Client: The target is the ferrous iron transporter FeoA-like domain-containing protein from Vallitalea.

Target sequence: MTLDEGKNKEIFIVDDIKQNKKMKKRLQDMGLTKGTSIKILSNNTGGSFILNIRGSRVVIGKTVAEKIYVQPSKHKVFNLNAVGNAC

Starting minibinder: SSMADKIREAAKAPMFFESEEEAEIVREGALELAEIVDKDPNLSLKELKRIGRRLIRRIAKEKDPKLSSKIIKELSNALVEIILYAHKELQ

Consultant: Every structure and outcome here comes from comparing computed models of the interface, and none is measured.

Client: The first mutant changes binder glutamate 18 to leucine. That loop residue rests against the target's Thr63.

Consultant: It is predicted to weaken binding greatly. The model cannot place this mutant with confidence, so its contacts are unknown. The position may need a polar side chain beside the threonine hydroxyl.

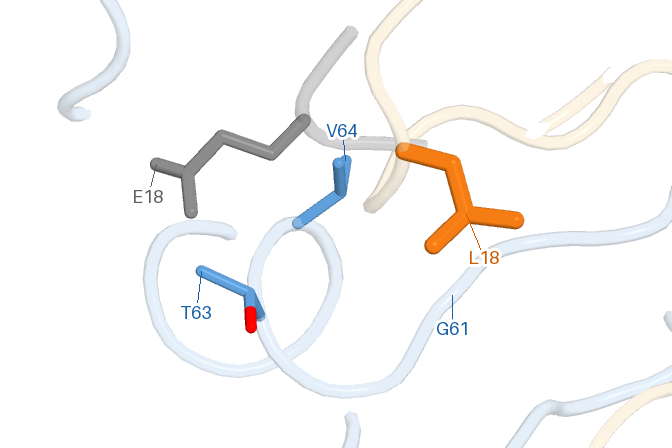
Glutamate 18 to leucine, overlaid on the earlier pose near Thr63, with the old side chain gray, the new one orange and target residues blue. Dashes in these pictures mark polar contacts in a single prediction; the text follows the consensus of the predictions, so the two can differ.

Client: What about phenylalanine 17 to isoleucine? The ring lies against the target's Ser48, Val59 and Gly61.

Consultant: This mutant badly underperforms in silico. Ile17 only grazes target Met23, Gly61 and Val64. A flat ring can cover the backbone exposed at a glycine, which a shorter, branched side chain probably cannot.

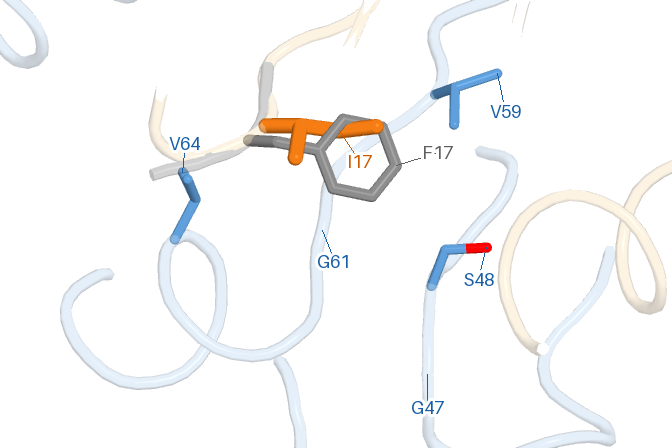
Phenylalanine 17 to isoleucine, with target Ser48, Val59 and Gly61.

Client: Back at the residue touching target Thr63, how does glutamate 18 to aspartate fare?

Consultant: It is predicted to strengthen binding, and becomes the reference. Asp18 hydrogen-bonds to Thr63, although binder Glu89 loses its salt bridge to target Arg57. The shorter side chain probably holds its carboxylate better placed for the hydroxyl.

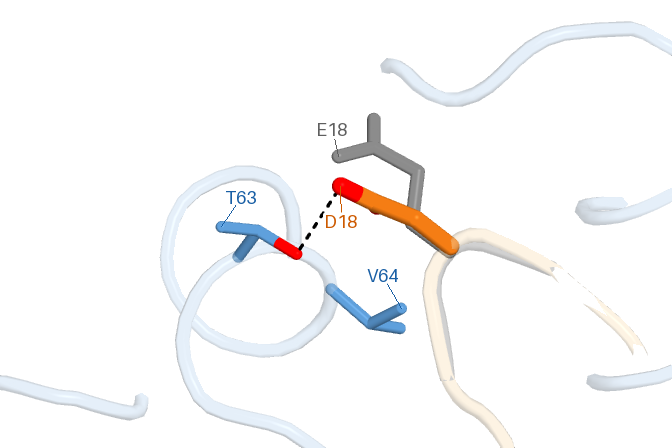
Glutamate 18 to aspartate, with target Thr63 and Val64.

Client: Now phenylalanine 16 to isoleucine with asparagine 77 to aspartate. Phe16 nestles among target Met23, Arg26, Leu27, Met30, Val58 and Ile60, and its backbone pairs with Val59 and Gly61. Asn77, in helix 4, touches target Thr45 and hydrogen-bonds to it through its backbone.

Consultant: The pair underperforms the reference in silico. Ile16 keeps the backbone pairing and much of the pocket, exchanging Val58 and Ile60 for Val64. Asp77 still touches Thr45 but loses the hydrogen bond. Either mutation could be responsible.

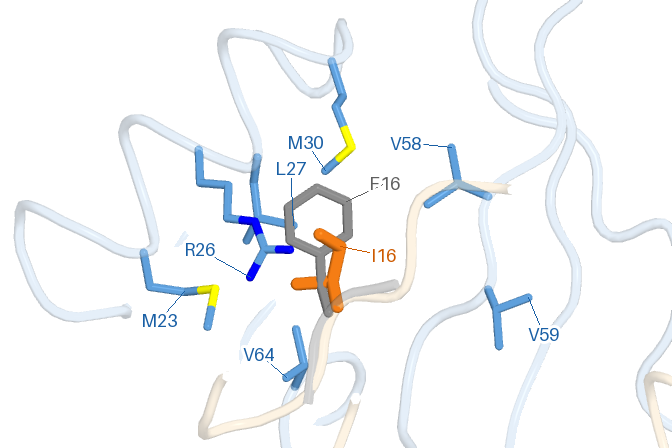
Phenylalanine 16 to isoleucine, among target Met23, Arg26, Leu27 and Met30.

Client: Take alanine 13 to glycine with tyrosine 85 to leucine. Ala13 sits against target Arg57. Tyr85, in helix 4, hydrogen-bonds to that arginine and contacts it along with Leu41, Ser42 and Ile50.

Consultant: Predicted binding is much weaker. Gly13 hardly reaches Arg57, and Leu85 retains only Leu41 and Ile50. Binder residues 77 and 78 also lose their backbone bonds to the target. Both mutations remove bulk around Arg57, so the cost may be shared.

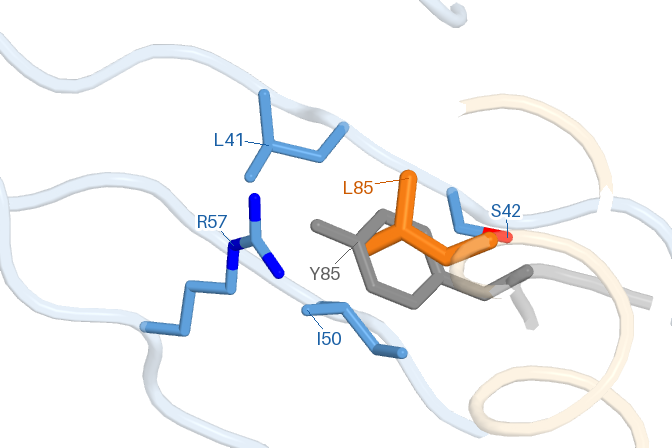
Tyrosine 85 to leucine, with target Leu41, Ser42, Ile50 and Arg57.

Client: And phenylalanine 17 to histidine with leucine 84 to asparagine? Phe17 covers target Ser48, Val59 and Gly61, while Leu84 leans on Asn44.

Consultant: In silico, this underperforms by a wide margin. His17 keeps only Gly61, Asn84 skims Asn44 and Thr45, and binder Glu81 loses a hydrogen bond to Asn44. A smaller, polar ring may be a poor substitute for phenylalanine, but the mutations are not separated.

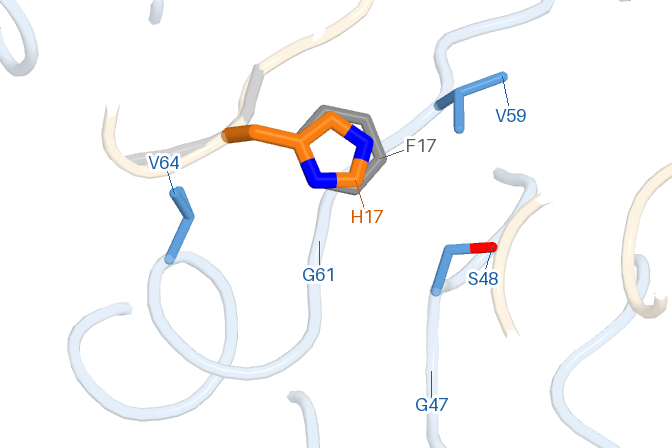
Phenylalanine 17 to histidine, near target Ser48, Val59 and Gly61.

Client: Next come alanine 78 to asparagine and glutamate 81 to tyrosine. Ala78's backbone bonds to target Ser48. Glu81 hydrogen-bonds to side chains and backbone along the target's Ser42 to Thr45 stretch.

Consultant: Together they are predicted to weaken binding sharply. Tyr81 lies against target Gly47, Ser48 and Phe49 instead, Asn78 makes only glancing contacts, and binder Asn77 and Val80 leave Thr45. The likely problem is that a ring cannot replace the carboxylate's hydrogen-bond network, though the larger residue 78 may contribute.

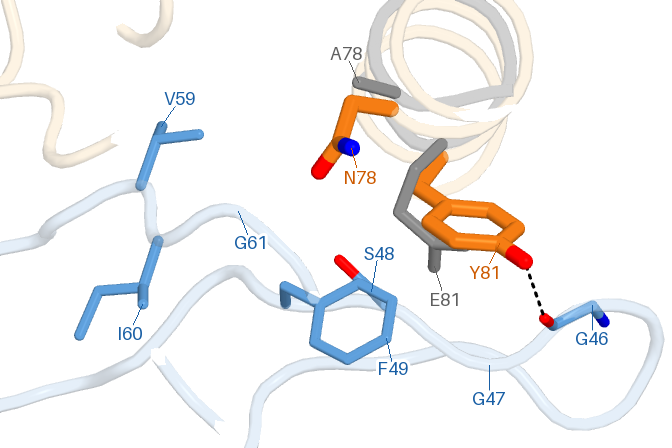
Glutamate 81 to tyrosine and alanine 78 to asparagine, near target Gly47, Ser48 and Phe49.

Client: What does alanine 13 to glutamate do alone? The alanine touches target Arg57.

Consultant: It underperforms heavily in silico. Glu13 touches Arg57 without forming a salt bridge, and binder Ala78 loses its bond to Ser48. The contacts do not fully explain so large a drop; perhaps a charge is costly to bury here.

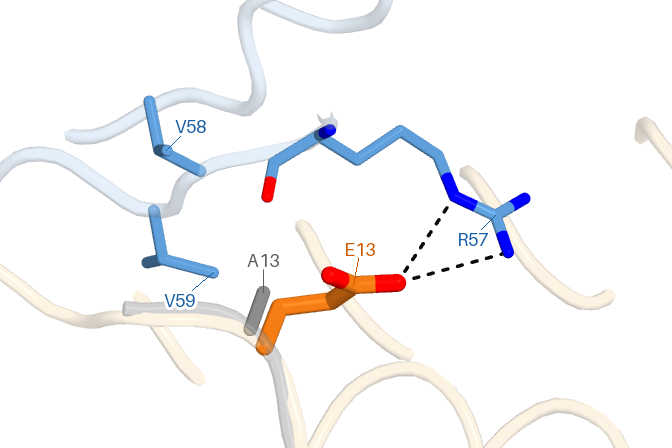
Alanine 13 to glutamate, beside target Arg57, Val58 and Val59.

Client: Consider glutamate 81 to aspartate with isoleucine 82 to valine. Glu81 grips target Ser42 to Thr45, while Ile82 just brushes Ile50.

Consultant: The combination is predicted to weaken binding. Asp81 bonds to the backbone of target Asn44, Thr45, Gly47 and Ser48 and to the Thr45 side chain, but gives up Ser42 and Asn43. Val82 stays marginal, so I suspect the shorter acid.

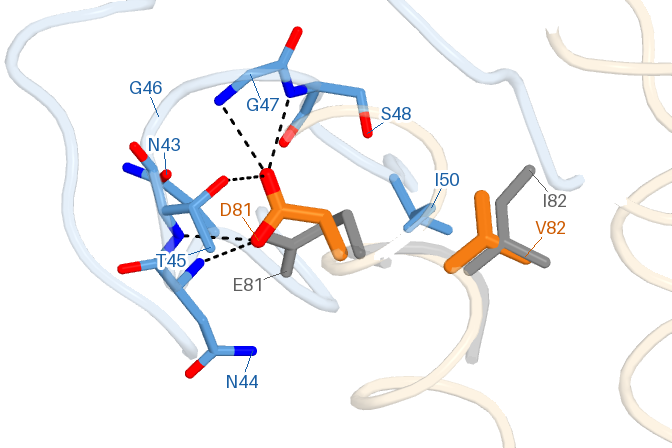
Glutamate 81 to aspartate and isoleucine 82 to valine, with target Asn43 to Ser48 and Ile50.

Client: How about phenylalanine 17 to leucine with tyrosine 85 to phenylalanine? Phe17 meets target Ser48, Val59 and Gly61; Tyr85 meets Leu41, Ser42, Ile50 and Arg57.

Consultant: This one underperforms in silico. Phe85 keeps those neighbours but has no hydroxyl to bond with Arg57, and Leu17 touches the target only lightly. Either loss could matter, and the restored salt bridge from binder Glu89 to Arg57 does not make up for them.

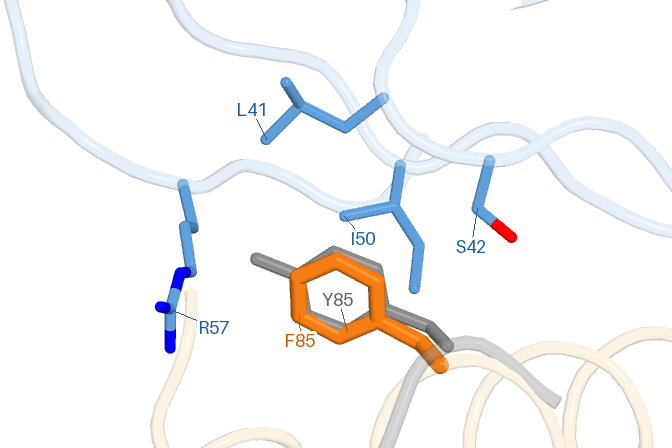
Tyrosine 85 to phenylalanine, with target Leu41, Ser42, Ile50 and Arg57.

Client: Suppose we combine glutamate 81 to aspartate with tyrosine 85 to histidine. The originals hydrogen-bond to the target's Ser42 to Thr45 stretch and to Arg57, respectively.

Consultant: Binding is predicted to weaken. Asp81 again shifts toward Gly47 and Ser48. His85 holds Leu41, Ser42 and Ile50 but loses Arg57, which pairs with binder Glu89 instead. Both replacements may simply be too short.

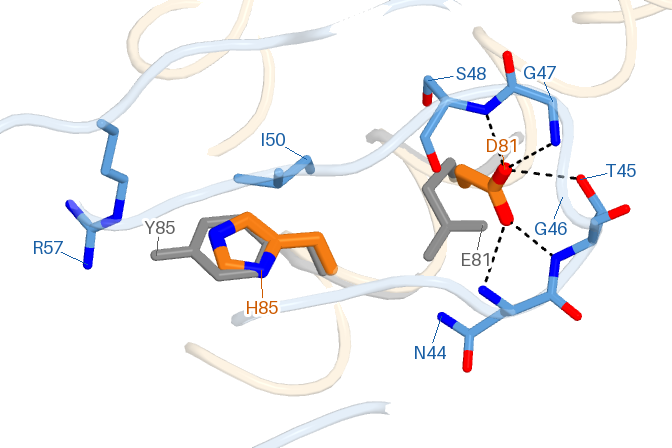
Glutamate 81 to aspartate and tyrosine 85 to histidine, near target Thr45, Ser48, Ile50 and Arg57.

Client: Then there is phenylalanine 17 to valine with asparagine 77 to methionine. Phe17 spans target Ser48, Val59 and Gly61, and Asn77 contacts Thr45.

Consultant: The mutant falls far below the reference, underperforming in silico. Val17 makes only faint contacts, as isoleucine did, and Met77 touches Thr45 without the backbone hydrogen bond. Losing the ring probably accounts for much of this, given the result with isoleucine alone.

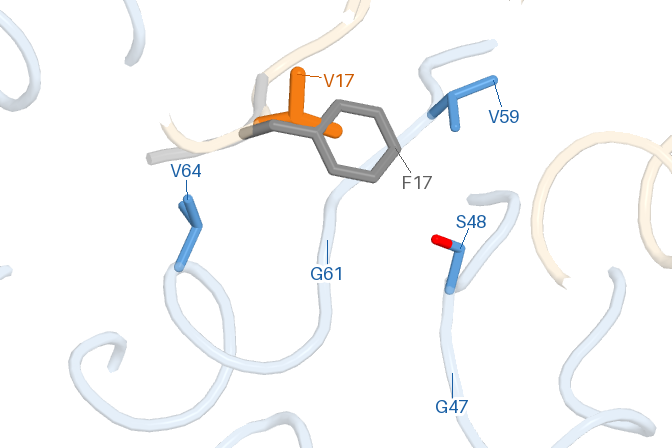
Phenylalanine 17 to valine, near target Ser48, Val59 and Gly61.

Client: What happens with glutamate 81 to aspartate by itself, at the residue holding target Ser42 to Thr45?

Consultant: It is predicted to weaken binding. The same shift appears, away from Ser42 and Asn43 and toward Gly47 and Ser48. Since the charge is unchanged, glutamate's extra reach seems to matter, and this mutation could explain both earlier pairs containing it.

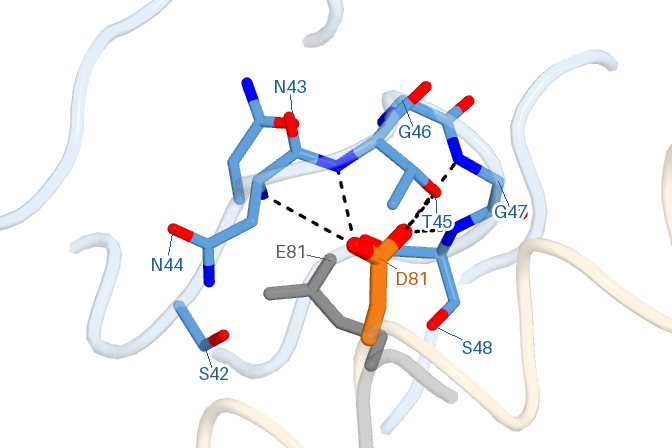
Glutamate 81 to aspartate, along target Ser42 to Ser48.

Client: And tyrosine 85 to alanine, at the ring lying against target Leu41, Ser42, Ile50 and Arg57?

Consultant: The predicted weakening of binding is large. Ala85 scarcely reaches Ser42 and Ile50, and binder residues 77 and 78 lose their backbone bonds to the target. The ring probably both covers this patch and helps seat helix 4.

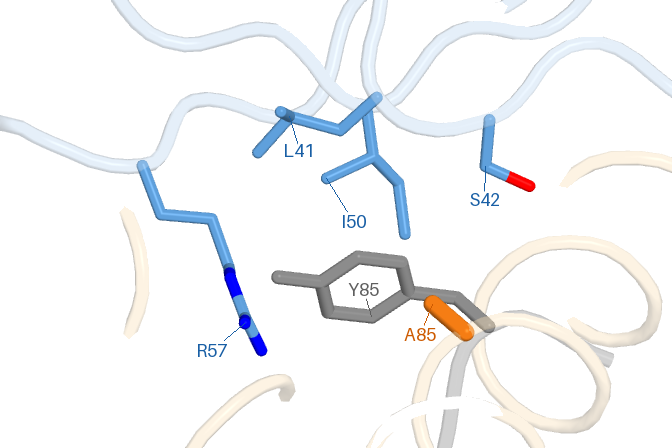
Tyrosine 85 to alanine, with target Leu41, Ser42, Ile50 and Arg57.

Client: Now phenylalanine 16 to isoleucine with glutamate 74 to arginine. Phe16 fills the target pocket around Leu27 and Met30. In the reference, Glu74 only brushes target Gly47 and Thr63.

Consultant: This pair outperforms the reference in silico and replaces it. Ile16 contacts Met23, Arg26, Leu27, Met30 and Ile60, with the backbone pairing intact, while Arg74 settles against Thr63. Ile16 also appeared in a losing mutant, so its partner seems to matter, but neither mutation is tested alone.

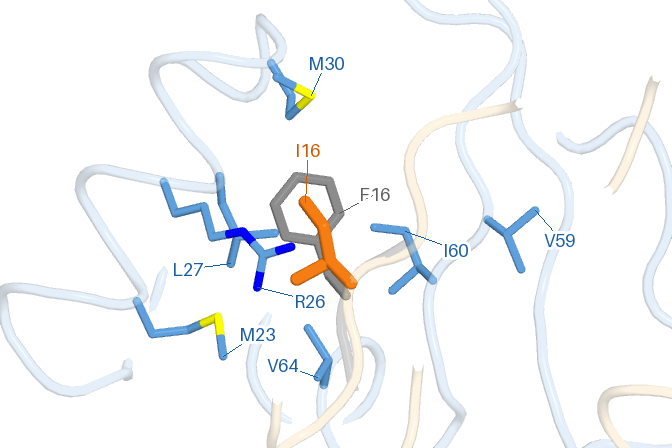
Phenylalanine 16 to isoleucine, among target Met23, Arg26, Leu27, Met30 and Ile60.

Client: From there, what about alanine 13 to phenylalanine with arginine 74 to glutamate? Ala13 now only skims target Arg57 and Val59, and Arg74 rests on Thr63.

Consultant: That is predicted to weaken binding. Phe13 contacts Ile50, Arg57 and Val59, and Glu74 hydrogen-bonds to Ser48, Lys62 and Thr63. However, binder Ile16 loses Ile60, Phe17 loses Ser48, and Asn77 loses its backbone bond to Thr45. The new contacts may come at the expense of the fit elsewhere.

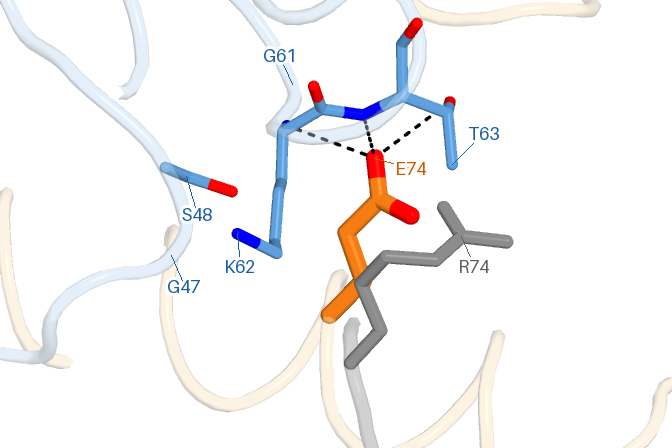
Arginine 74 to glutamate, near target Ser48, Gly61, Lys62 and Thr63.

Client: And alanine 13 to phenylalanine with lysine 88 to glutamate? Ala13 grazes target Arg57 and Val59, while Lys88, in helix 4, has no consistent partner.

Consultant: The mutant outperforms in silico and becomes the reference. Phe13 again covers Ile50, Arg57 and Val59, and Glu88 forms a salt bridge with target Lys9, where a lysine offered only like charge. These gains apparently outweigh losing Ala78's bond to Ser48 and Tyr85's packing against Arg57. Credit cannot be divided, though the result hints that restoring Glu74 hurt the previous mutant.

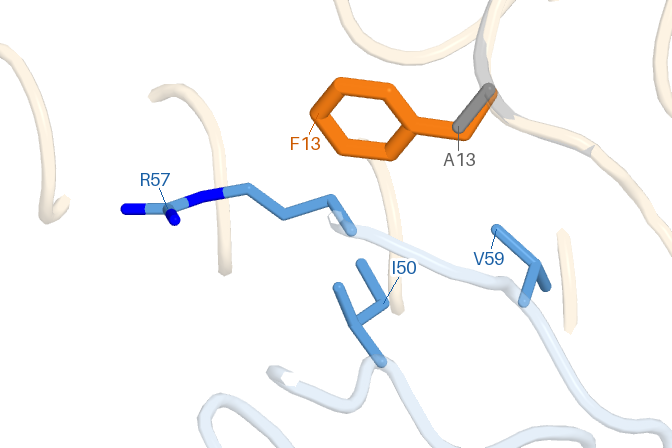
Alanine 13 to phenylalanine, against target Ile50, Arg57 and Val59.

Client: Which design is best overall?

Consultant: That last mutant, which carries Phe13, Ile16, Asp18, Arg74 and Glu88. It far outperforms the starting design in silico, with a confidently modelled interface.

Final sequence: SSMADKIREAAKFPMIFDSEEEAEIVREGALELAEIVDKDPNLSLKELKRIGRRLIRRIAKEKDPKLSSKIIKRLSNALVEIILYAHEELQ

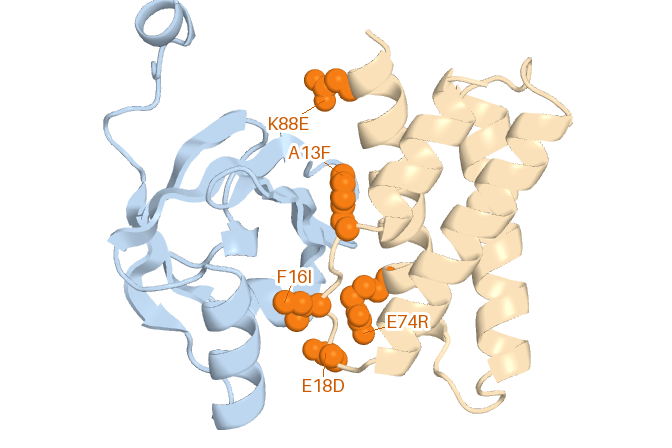
The final complex, target pale blue and binder pale orange, with side chains that differ from the start as orange spheres.

Client: So what does this target want from a binder?

Consultant: The predictions favor a loop and a helix working together. In the loop, binder residues 14 and 16 pair their backbones with target Val59 and Gly61. Position 16 needs a hydrophobic side chain for the pocket around Leu27 and Met30, position 17 favors phenylalanine over the smaller residues tried, and position 18 favors aspartate beside Thr63.

On helix 4, the predictions favor a full-length glutamate at 81 for the target's Ser42 to Thr45 stretch, and tyrosine at 85 to cover Leu41 and Ile50 while bonding to Arg57. Phenylalanine at 13, arginine at 74 and glutamate at 88, opposite target Lys9, are also favored, though each succeeds only as part of a pair.

They argue against leucine at 18, glutamate at 13, and shrinking residues 17, 81 or 85. Nor do they reward extra hydrogen bonds that come with a poorer fit at these anchors.